# Sequence changes in a minibinder against a Lactobacillaceae restriction endonuclease

The target is a restriction endonuclease from Lactobacillaceae, or possibly one domain of it.

Target sequence: MIKQLTIGATYSNAEVAEAFGVSTQGGMRKSNANNCLVLISKESANLYPDKWDGEVLNYSGMGQQGDQRLDYSQNRALAQSRDTDLTVYLMINKEPNRYVNYGEVELVQDPYMMFDGHRNVAIFPIQPLVKKAKD

Starting binder sequence: DEEGEDDNARAERLAKKASKEIKKLFKAEGATTAEERLAVIERYMRERGEEYELFDAETFYENNEEEFKGVQ

Here is the predicted structure of the unmutated complex.
């Protein structure tokens, strides 16, 4: 059972985990029981690797070593999300233990692989279903 | 099903295992600052590759910060 969180509000990592029934670890957190995937996008001083293009966030997939794969683990779940009943949520991690709820998102373009200078990374263009009223 | 253990349950089990081992590394290497400790965590997870692929060092540090304050 997913607890409703307020779009634009800030929550702790523990609150996110409790609300969605997901772990407190990693950037792509899946709950089979709730049939949901929670995406964490870190906002850092060096600009997070995920980049907004207007209202679309180009979300980087999972995998720290070698080329990432669209057919692996949570990357596969997100890549197939338009063809399944999976519900996808986005949290922006502004600071340690501070996660801003952007609500439900959807994949708005086909995911693709991009060479980043060292390896191929998976890019998932996602867009919040409910647009933020303020920047 | 495919992995025999729920991803959430596996992540929590691996986090507990890592926390215990990483605290020993902090003491052994004299890592006391956030920067030093993040480096130890990152190395721990990188050396174990696929097992900790879903983890990131900053989130792990954040989740265990209170516990880590009790180490040296």
């Amino acid at each position: 059972m997913i607890k409703q969180l307020t779009i634009g509000a800030t929550y702790s990592n523990a609150e996110v985990a409790e609300a969605f029934g997901v772990s407190t670890q990693g950037g792509m957190r899946k709950s089979n029981a709730n049939n949901c995937l929670v995406l964490i996008s870190k906002e850092s001083a060096n600009l997070y690797p995920d980049k907004w293009d207007g209202e679309v966030l180009n979300y980087s997939g999972m995998g720290q070593q070698g080329d990432q794969r669209l057919d692996y683990s949570q990357n596969r779940a997100l890549a197939q999300s338009r063809d399944t009943d999976l519900t996808v949520y986005l949290m922006i991690n502004k600071e340690p233990n501070r996660y801003v709820n952007y609500g439900e998102v959807e994949l708005v373009q086909d995911p693709y692989m991009m060479f980043d200078g060292h390896r191929n990374v998976a890019i998932f263009p996602i867009q919040p279903l409910v647009k933020k009223a303020k920047d | 099903d495919e992995e025999g253990e729920d991803d959430n349950a596996r992540a929590e089990r691996l986090a507990k295992k890592a926390s215990k081992e990483i605290k020993k590394l902090f003491k052994a290497e004299g890592a006391t600052t956030a920067e030093e400790r993040l480096a130890v965590i990152e190395r721990y997870m990188r050396e174990r590759g696929e097992e900790y692929e879903l983890f990131d060092a900053e989130t792990f540090y954040e989740n265990n910060e209170e516990e880590f304050k009790g180490v040296q």

All structures and outcomes here are computed rather than measured, with the effect of each change inferred from how a model rates the predicted interface.

## Lysine in place of Ala15

The first variant has lysine in place of Ala15, a residue in the binder's first helix that packs against the target's Gln25. The change is predicted to diminish binding. The model no longer places the binder with confidence, perhaps because a long, charged side chain fits poorly where a methyl group lay close to the target. The starting design remains the current lead.

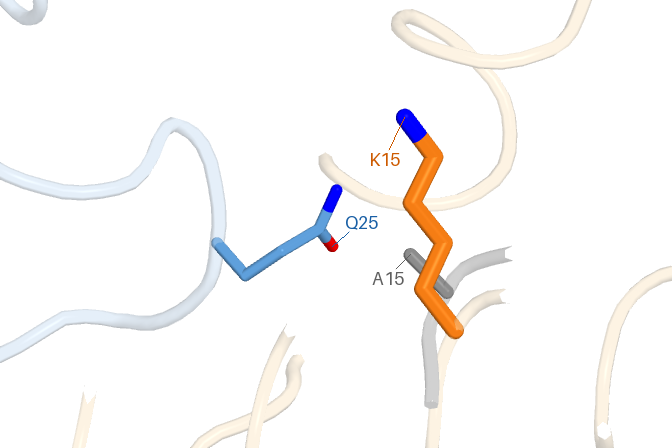
Lysine in place of Ala15 near Gln25, with the old side chain in gray, the new one in orange and the target in blue. The close-ups each come from a single predicted structure, whose polar contacts are dashed; some don't hold up in repeat predictions, and the text doesn't count them.

## Tyrosine in place of Arg46

Arg46, in the binder's second helix, hydrogen-bonds through its backbone to the target's Gln65. With tyrosine here, expected affinity is about the same, and the change is not kept.

The backbone bond survives, as it needs no particular side chain, and the ring packs against Gln65. That gain may be offset in the binder's first helix, which loses contacts with the target's Gln25, Lys30 and Gln74.

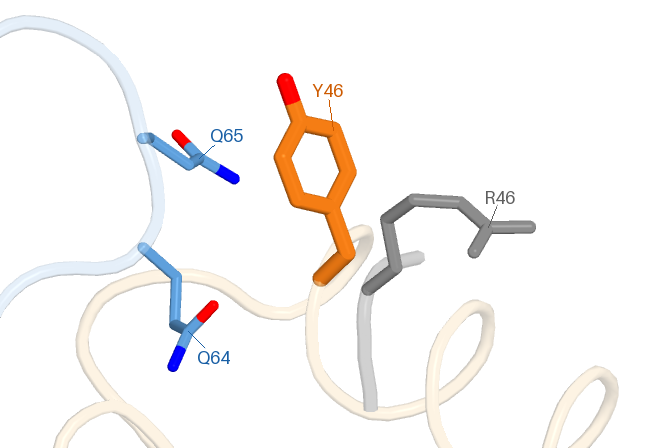
Tyrosine in place of Arg46, with the target's Gln64 and Gln65.

## Glutamine in place of Asp7

This variant puts glutamine in place of Asp7, which hydrogen-bonds from the binder's first helix to the target's Gln74. The modelled interaction is essentially unchanged. Gln7 makes the same bond, suggesting that it needs no negative charge, while the helix loses contacts with the target's Thr24 and Gln25. The current lead keeps aspartate.

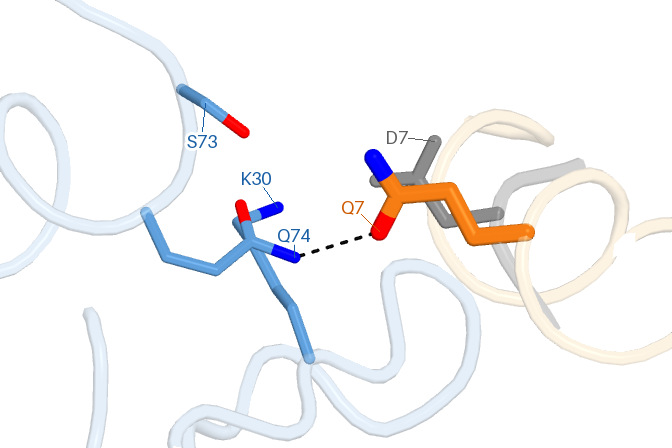
Glutamine in place of Asp7, with the target's Lys30, Ser73 and Gln74.

## Arginine in place of Leu54

Leu54 lies in the loop between the binder's second and third helices and packs against the target's Met62. Substituting arginine is computed to be unfavorable, and leucine stays. No reliable bound arrangement emerges, plausibly because a charged guanidinium group is a poor partner for methionine's nonpolar side chain.

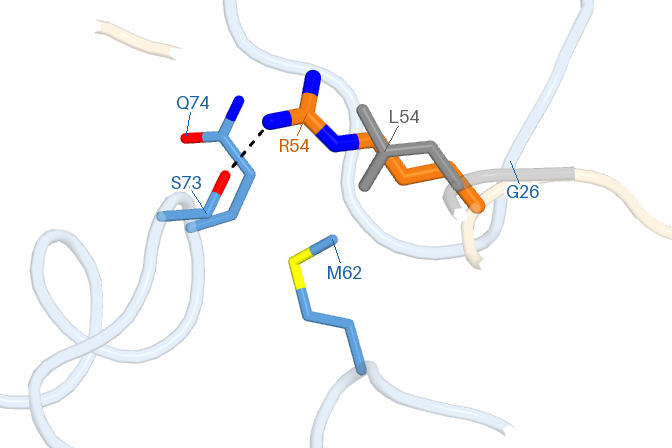
Arginine in place of Leu54, with the target's Gly26, Met62, Ser73 and Gln74.

## Isoleucine in place of Phe55

The neighboring binder residue, Phe55, reaches two target loops: it packs against Gln25, and its backbone hydrogen-bonds to Gln64. Isoleucine in its place is expected to reduce affinity sharply, so it is set aside.

The binder's position becomes uncertain. Since isoleucine is also hydrophobic, shape is the likely issue: a side chain that branches close to the backbone cannot reproduce the reach and flat face of a phenyl ring.

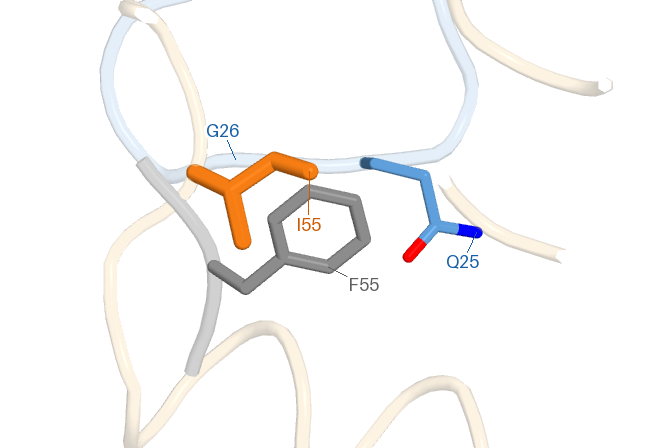
Isoleucine in place of Phe55, with the target's Gln25 and Gly26.

## Serine in place of Phe55 and glutamate in place of Asp56

Here serine replaces the binder's Phe55, with its contacts to the target's Gln25 and Gln64. Glutamate also replaces Asp56, which only grazes the target's Gly26, Lys42 and Gln64. The variant is far less likely to bind, by the model, and neither change is kept.

The model settles on no clear complex. Loss of the ring could account for this, given the isoleucine result, but the effects of the two changes cannot be separated.

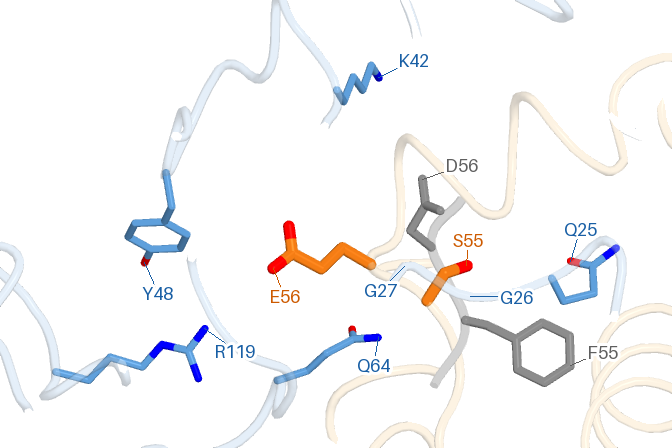
Serine in place of Phe55 and glutamate in place of Asp56, with target residues including Gln25, Gly26, Lys42 and Gln64.

## Isoleucine in place of Phe55 and lysine in place of Glu62

Isoleucine again replaces the binder's Phe55 beside the target's Gln25, now together with lysine in place of Glu62. That glutamate, in the binder's third helix, packs against the target's Pro96 and Asn97 and hydrogen-bonds to Tyr99 and the Asn97 backbone.

The modelled interaction gets much weaker, and the current lead stands. The binding geometry is again unresolved. Because Ile55 alone produces a large predicted loss, this variant says little about the charge reversal.

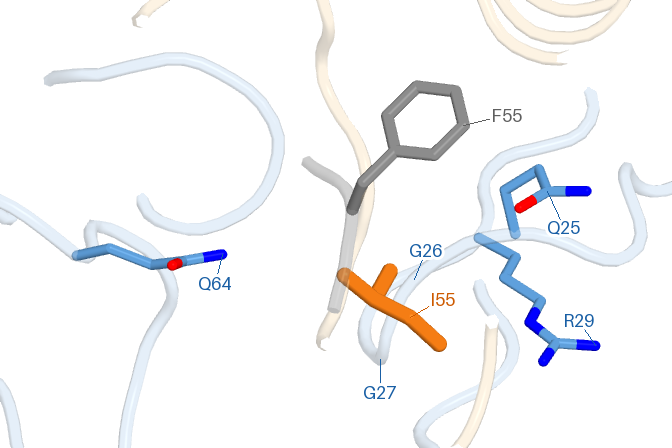
Isoleucine in place of Phe55, with the variant laid onto the earlier design's pose near the target's Gln25, Gly26, Gly27, Arg29 and Gln64.

## Phenylalanine in place of Leu54

This variant has phenylalanine in place of Leu54, the binder loop residue resting on the target's Met62. Predicted binding holds about level, and leucine is retained. The ring keeps the Met62 contact and extends to the target's Ser73 and Gln74. Taken with the arginine result, this suggests that nonpolar character matters more here than exact size.

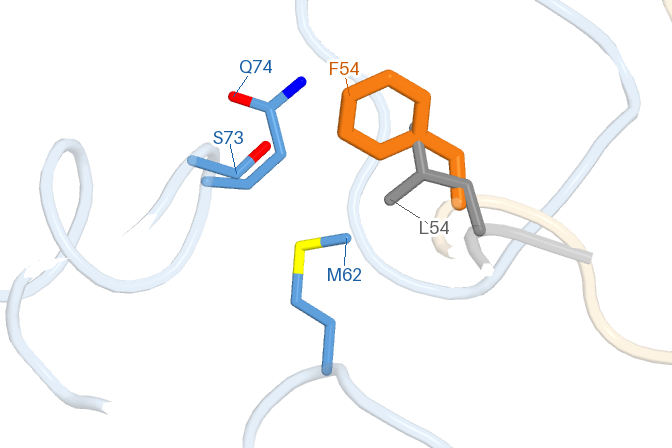
Phenylalanine in place of Leu54, with the target's Met62, Ser73 and Gln74.

## Tryptophan in place of Phe55

Tryptophan in place of Phe55 enlarges the binder's ring that packs against the target's Gln25. The change is predicted to diminish binding, though less severely than isoleucine, and is dropped. The model cannot dock this variant confidently either. An aromatic face may preserve part of what phenylalanine offers, but the indole is probably too bulky for the site.

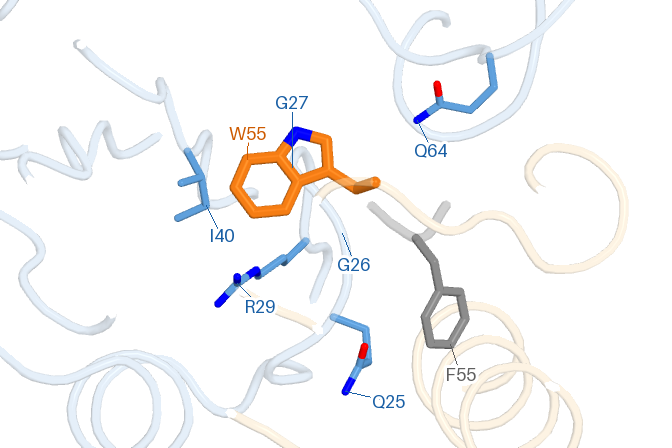
Tryptophan in place of Phe55, with target residues including Gln25, Gly26, Arg29 and Ile40.

## Glutamate in place of Asp7 and leucine in place of Glu65

Glutamate replaces the binder's Asp7, the hydrogen-bond partner of the target's Gln74. Leucine also replaces Glu65, a residue in the binder's third helix with no consistent target contact. Together the changes are expected to enhance affinity, and this variant becomes the current lead.

The contacts do not explain the gain. Neither new residue touches the target steadily, and the first helix loses contacts with the target's Ser23, Gln25, Lys30 and Gln74. Both new residues favor helices, which might steady the binder, but neither can be credited alone.

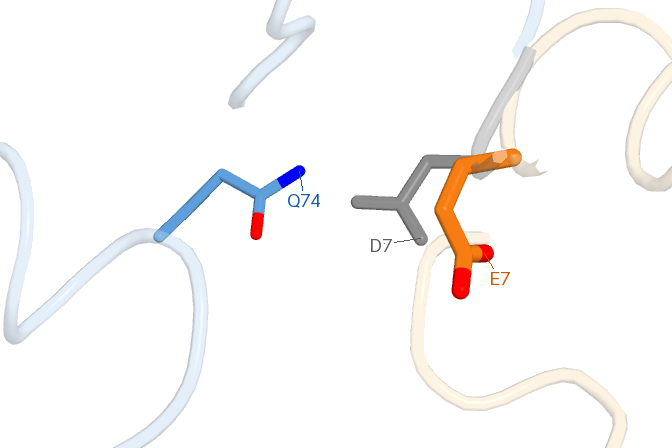
Glutamate in place of Asp7, with the target's Gln74.

## Valine in place of Asn8

In the current lead, Asn8 of the first helix hydrogen-bonds to the backbone of the target's Gly21 and packs against Val22. With valine in its place, the modelled interaction gets stronger, and the change is carried forward.

Val8 gives up the hydrogen bond but still packs against Val22. Elsewhere, the binder's Glu7 now packs against the target's Asn32 and bonds to its backbone, while the binder's Asp56 bonds to the backbone of the target's Gly26. A nonpolar side chain probably suits Val22 better and costs less to remove from water, and it may help seat the helix.

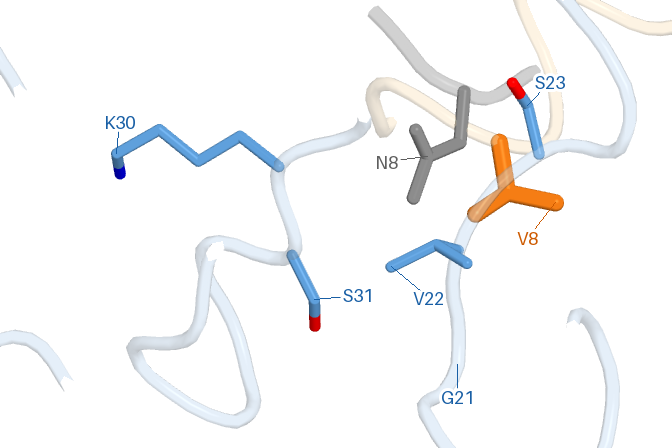
Valine in place of Asn8, with the target's Gly21, Val22, Ser23, Lys30 and Ser31.

## Tyrosine in place of Glu53

The binder's loop residue Glu53 packs against the target's Met62 and Tyr72 and hydrogen-bonds to Tyr72. Tyrosine in its place is computed to be roughly neutral and is not adopted.

The ring lies against the target's Met62, Gly63, Tyr72 and Ser73, and the hydrogen bond shifts to the Met62 backbone. The binder's Ala15 regains the target's Gln25, but Asp56 loses its bond to the target's Gly26. Gains and losses appear to balance.

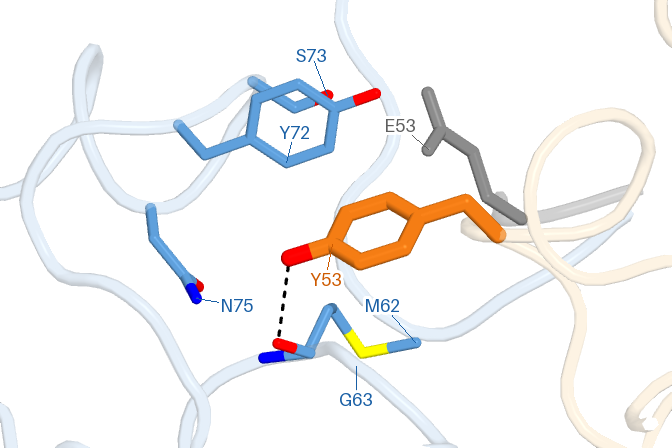
Tyrosine in place of Glu53, with the target's Met62, Gly63, Tyr72, Ser73 and Asn75.

## Phenylalanine in place of Glu53

Phenylalanine in place of the binder's Glu53 removes the carboxylate beside the target's Met62 and Tyr72. The variant is about as likely to bind as the current lead, by the model, so glutamate stays.

Phe53 covers the same target residues as tyrosine did, without a hydrogen bond, and the binder's Leu54 loses contact with Met62. This position seems able to trade polar bonding for aromatic packing at little cost.

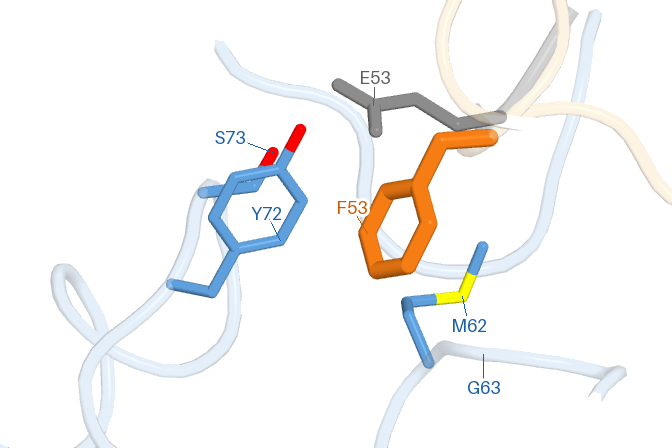
Phenylalanine in place of Glu53, with the target's Met62, Gly63, Tyr72 and Ser73.

## Arginine in place of both Glu50 and Glu62

Two binder glutamates become arginine. Glu50, in the loop, only brushes the target's Tyr72. Glu62 now forms a salt bridge with Lys42, on a target strand, and packs against the target's Pro96. The pair is predicted to diminish binding greatly and is discarded.

No dependable complex is modelled. Arg62 would replace attraction to Lys42 with repulsion, a reasonable explanation, although Arg50 may also contribute.

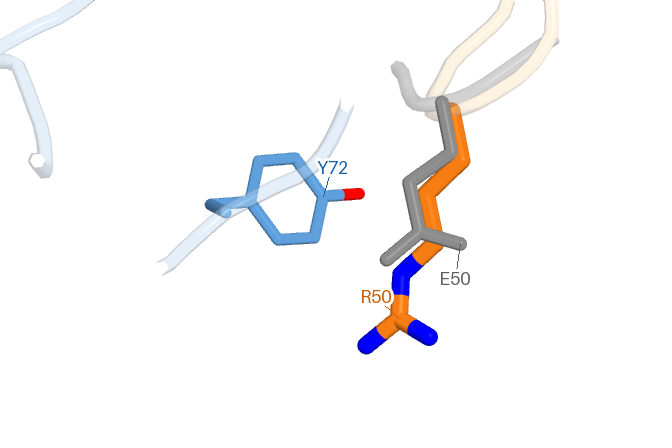
Arginine in place of Glu50, with the variant laid onto the earlier design's pose near the target's Tyr72.

## Threonine in place of Asn63

From the binder's third helix, Asn63 hydrogen-bonds to the target's Asn13 and to the backbone of Thr24. Threonine here is expected to reduce affinity, and the current lead is unchanged.

Thr63 keeps the bond to Asn13 but loses Thr24, and the binder's Asp56 loses its bond to the target's Gly26. Asparagine's amide can donate and accept hydrogen bonds through separate atoms, and the shorter threonine apparently cannot span both partners.

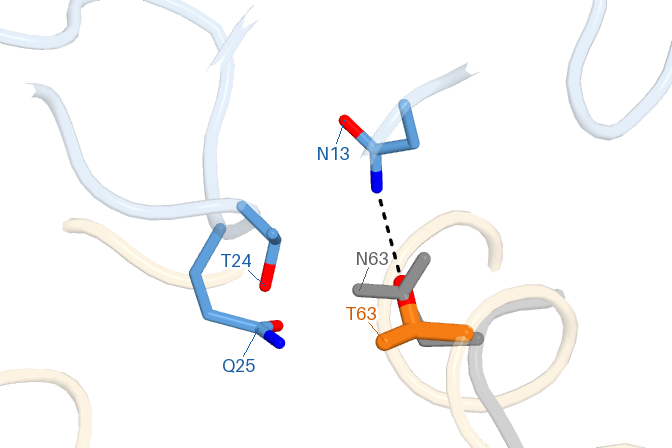
Threonine in place of Asn63, with the target's Asn13, Thr24 and Gln25.

## Proline in place of Glu62

This variant has proline in place of Glu62, the binder residue that pairs with the target's Lys42 and rests on Pro96. The change is computed to be highly unfavorable and is not kept.

The model loses confidence in where the binder sits. Proline removes the negative charge and, lacking a backbone NH, also tends to disrupt a helix from within. Either effect could be responsible.

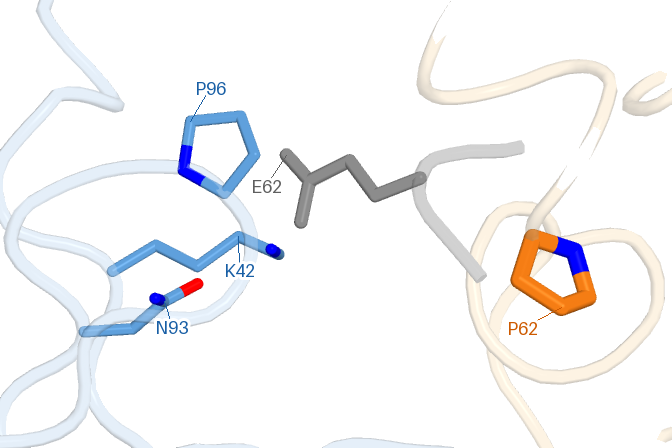
Proline in place of Glu62, with the variant laid onto the earlier design's pose near the target's Lys42, Asn93 and Pro96.

## Proline in place of Ala57

Ala57 begins the binder's third helix and has no lasting contact with the target. Proline in its place is predicted to boost binding, making this variant the current lead.

Pro57 packs against the target's Gln64, and the binder's Asp56 exchanges its hydrogen bond to the target's Gly26 for packing. Proline fits well at the start of a helix, where no backbone NH is needed for helical bonding. Its rigidity may also help hold the preceding loop, which carries Phe55, in position.

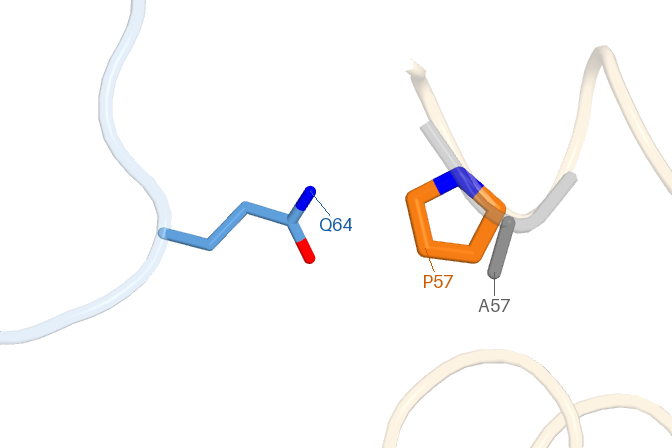
Proline in place of Ala57, with the target's Gln64.

## Tryptophan in place of Tyr52

The binder's loop residue Tyr52 makes only glancing contact with the target's Gln64. With tryptophan in its place, the modelled interaction gets much weaker, so tyrosine stays.

Trp52 hydrogen-bonds through its backbone to Gln64, and the binder's Glu12 gains bonds to the target's Thr24, but Glu53 loses all contact with the target's Tyr72. The larger ring may displace the loop. The lost hydrogen bond alone is an unlikely cause, since Phe53 does without it.

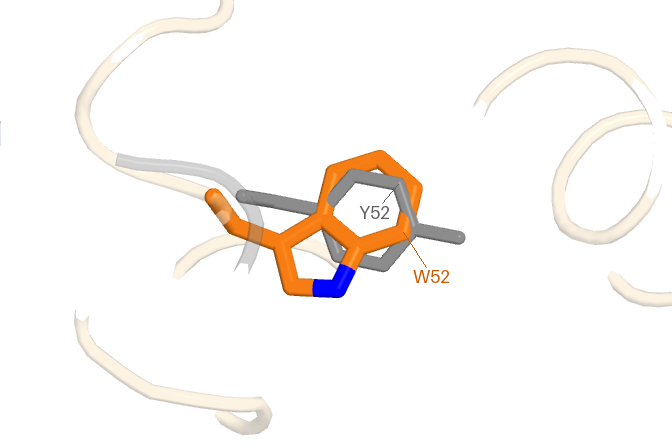
Tryptophan in place of Tyr52, with no target residue close enough to be drawn.

## Alanine in place of Ser19

Alanine replaces Ser19, a residue in the binder's first helix that does not regularly touch the target. Expected affinity hardly moves, and the change is not carried forward. Ala19 makes no steady contact either, consistent with a position outside the interface, although the binder's Pro57 loses its packing against the target's Gln64.

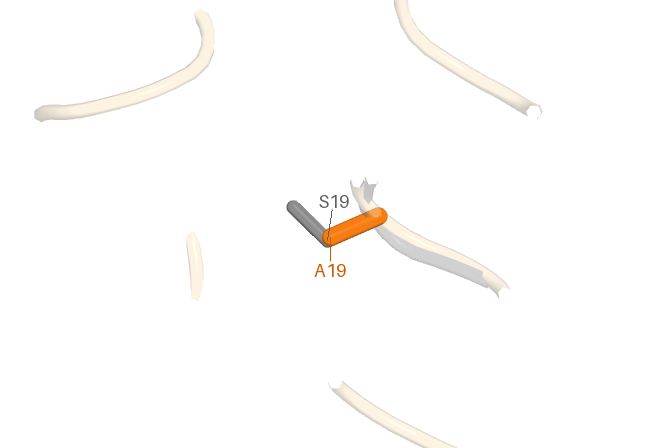
Alanine in place of Ser19, with no target residue close enough to be drawn.

## The resulting design

The best design overall has glutamate in place of Asp7, valine in place of Asn8, proline in place of Ala57 and leucine in place of Glu65. By the model, it is far more likely to bind than the starting design, and its interface is predicted with confidence.

Final binder sequence: DEEGEDEVARAERLAKKASKEIKKLFKAEGATTAEERLAVIERYMRERGEEYELFDPETFYENNLEEFKGVQ

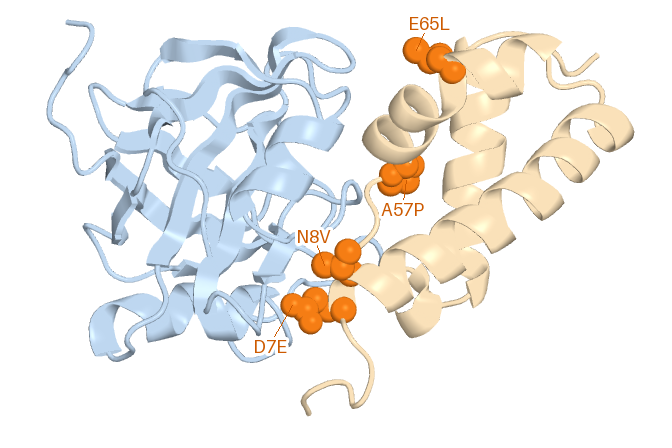
The whole final complex, with the target in pale blue, the binder in pale orange and the side chains that differ from the start as orange spheres.

## What this target wants from a binder

The predictions favor a binder loop that fits closely against the target's Gln25, Met62, Gln64 and Tyr72. Binder position 55 prefers phenylalanine, packed against Gln25 with its backbone bonded to Gln64. Position 54 suits a nonpolar residue such as leucine or phenylalanine beside Met62, while position 53 accepts glutamate or an aromatic ring beside Tyr72.

In the binder's third helix, the model favors proline at position 57 and asparagine at 63, bridging the target's Asn13 and Thr24. Glutamate at 62 complements the target's Lys42, although no variant isolates the effect of its charge. In the first helix, the preferred residues are a small one at 15 and valine at 8, against the target's Val22. The binder's Glu7 bonds to the target's Asn32, but its predicted benefit is seen only together with Leu65.

The predictions argue against lysine at binder position 15, arginine at 54, tryptophan at 52, threonine at 63, proline at 62 and every tested replacement for Phe55. Positive charge facing the target's Lys42 is also suspect. Extra packing from aromatic rings at 46, 53 or 54 brings no clear gain in predicted affinity.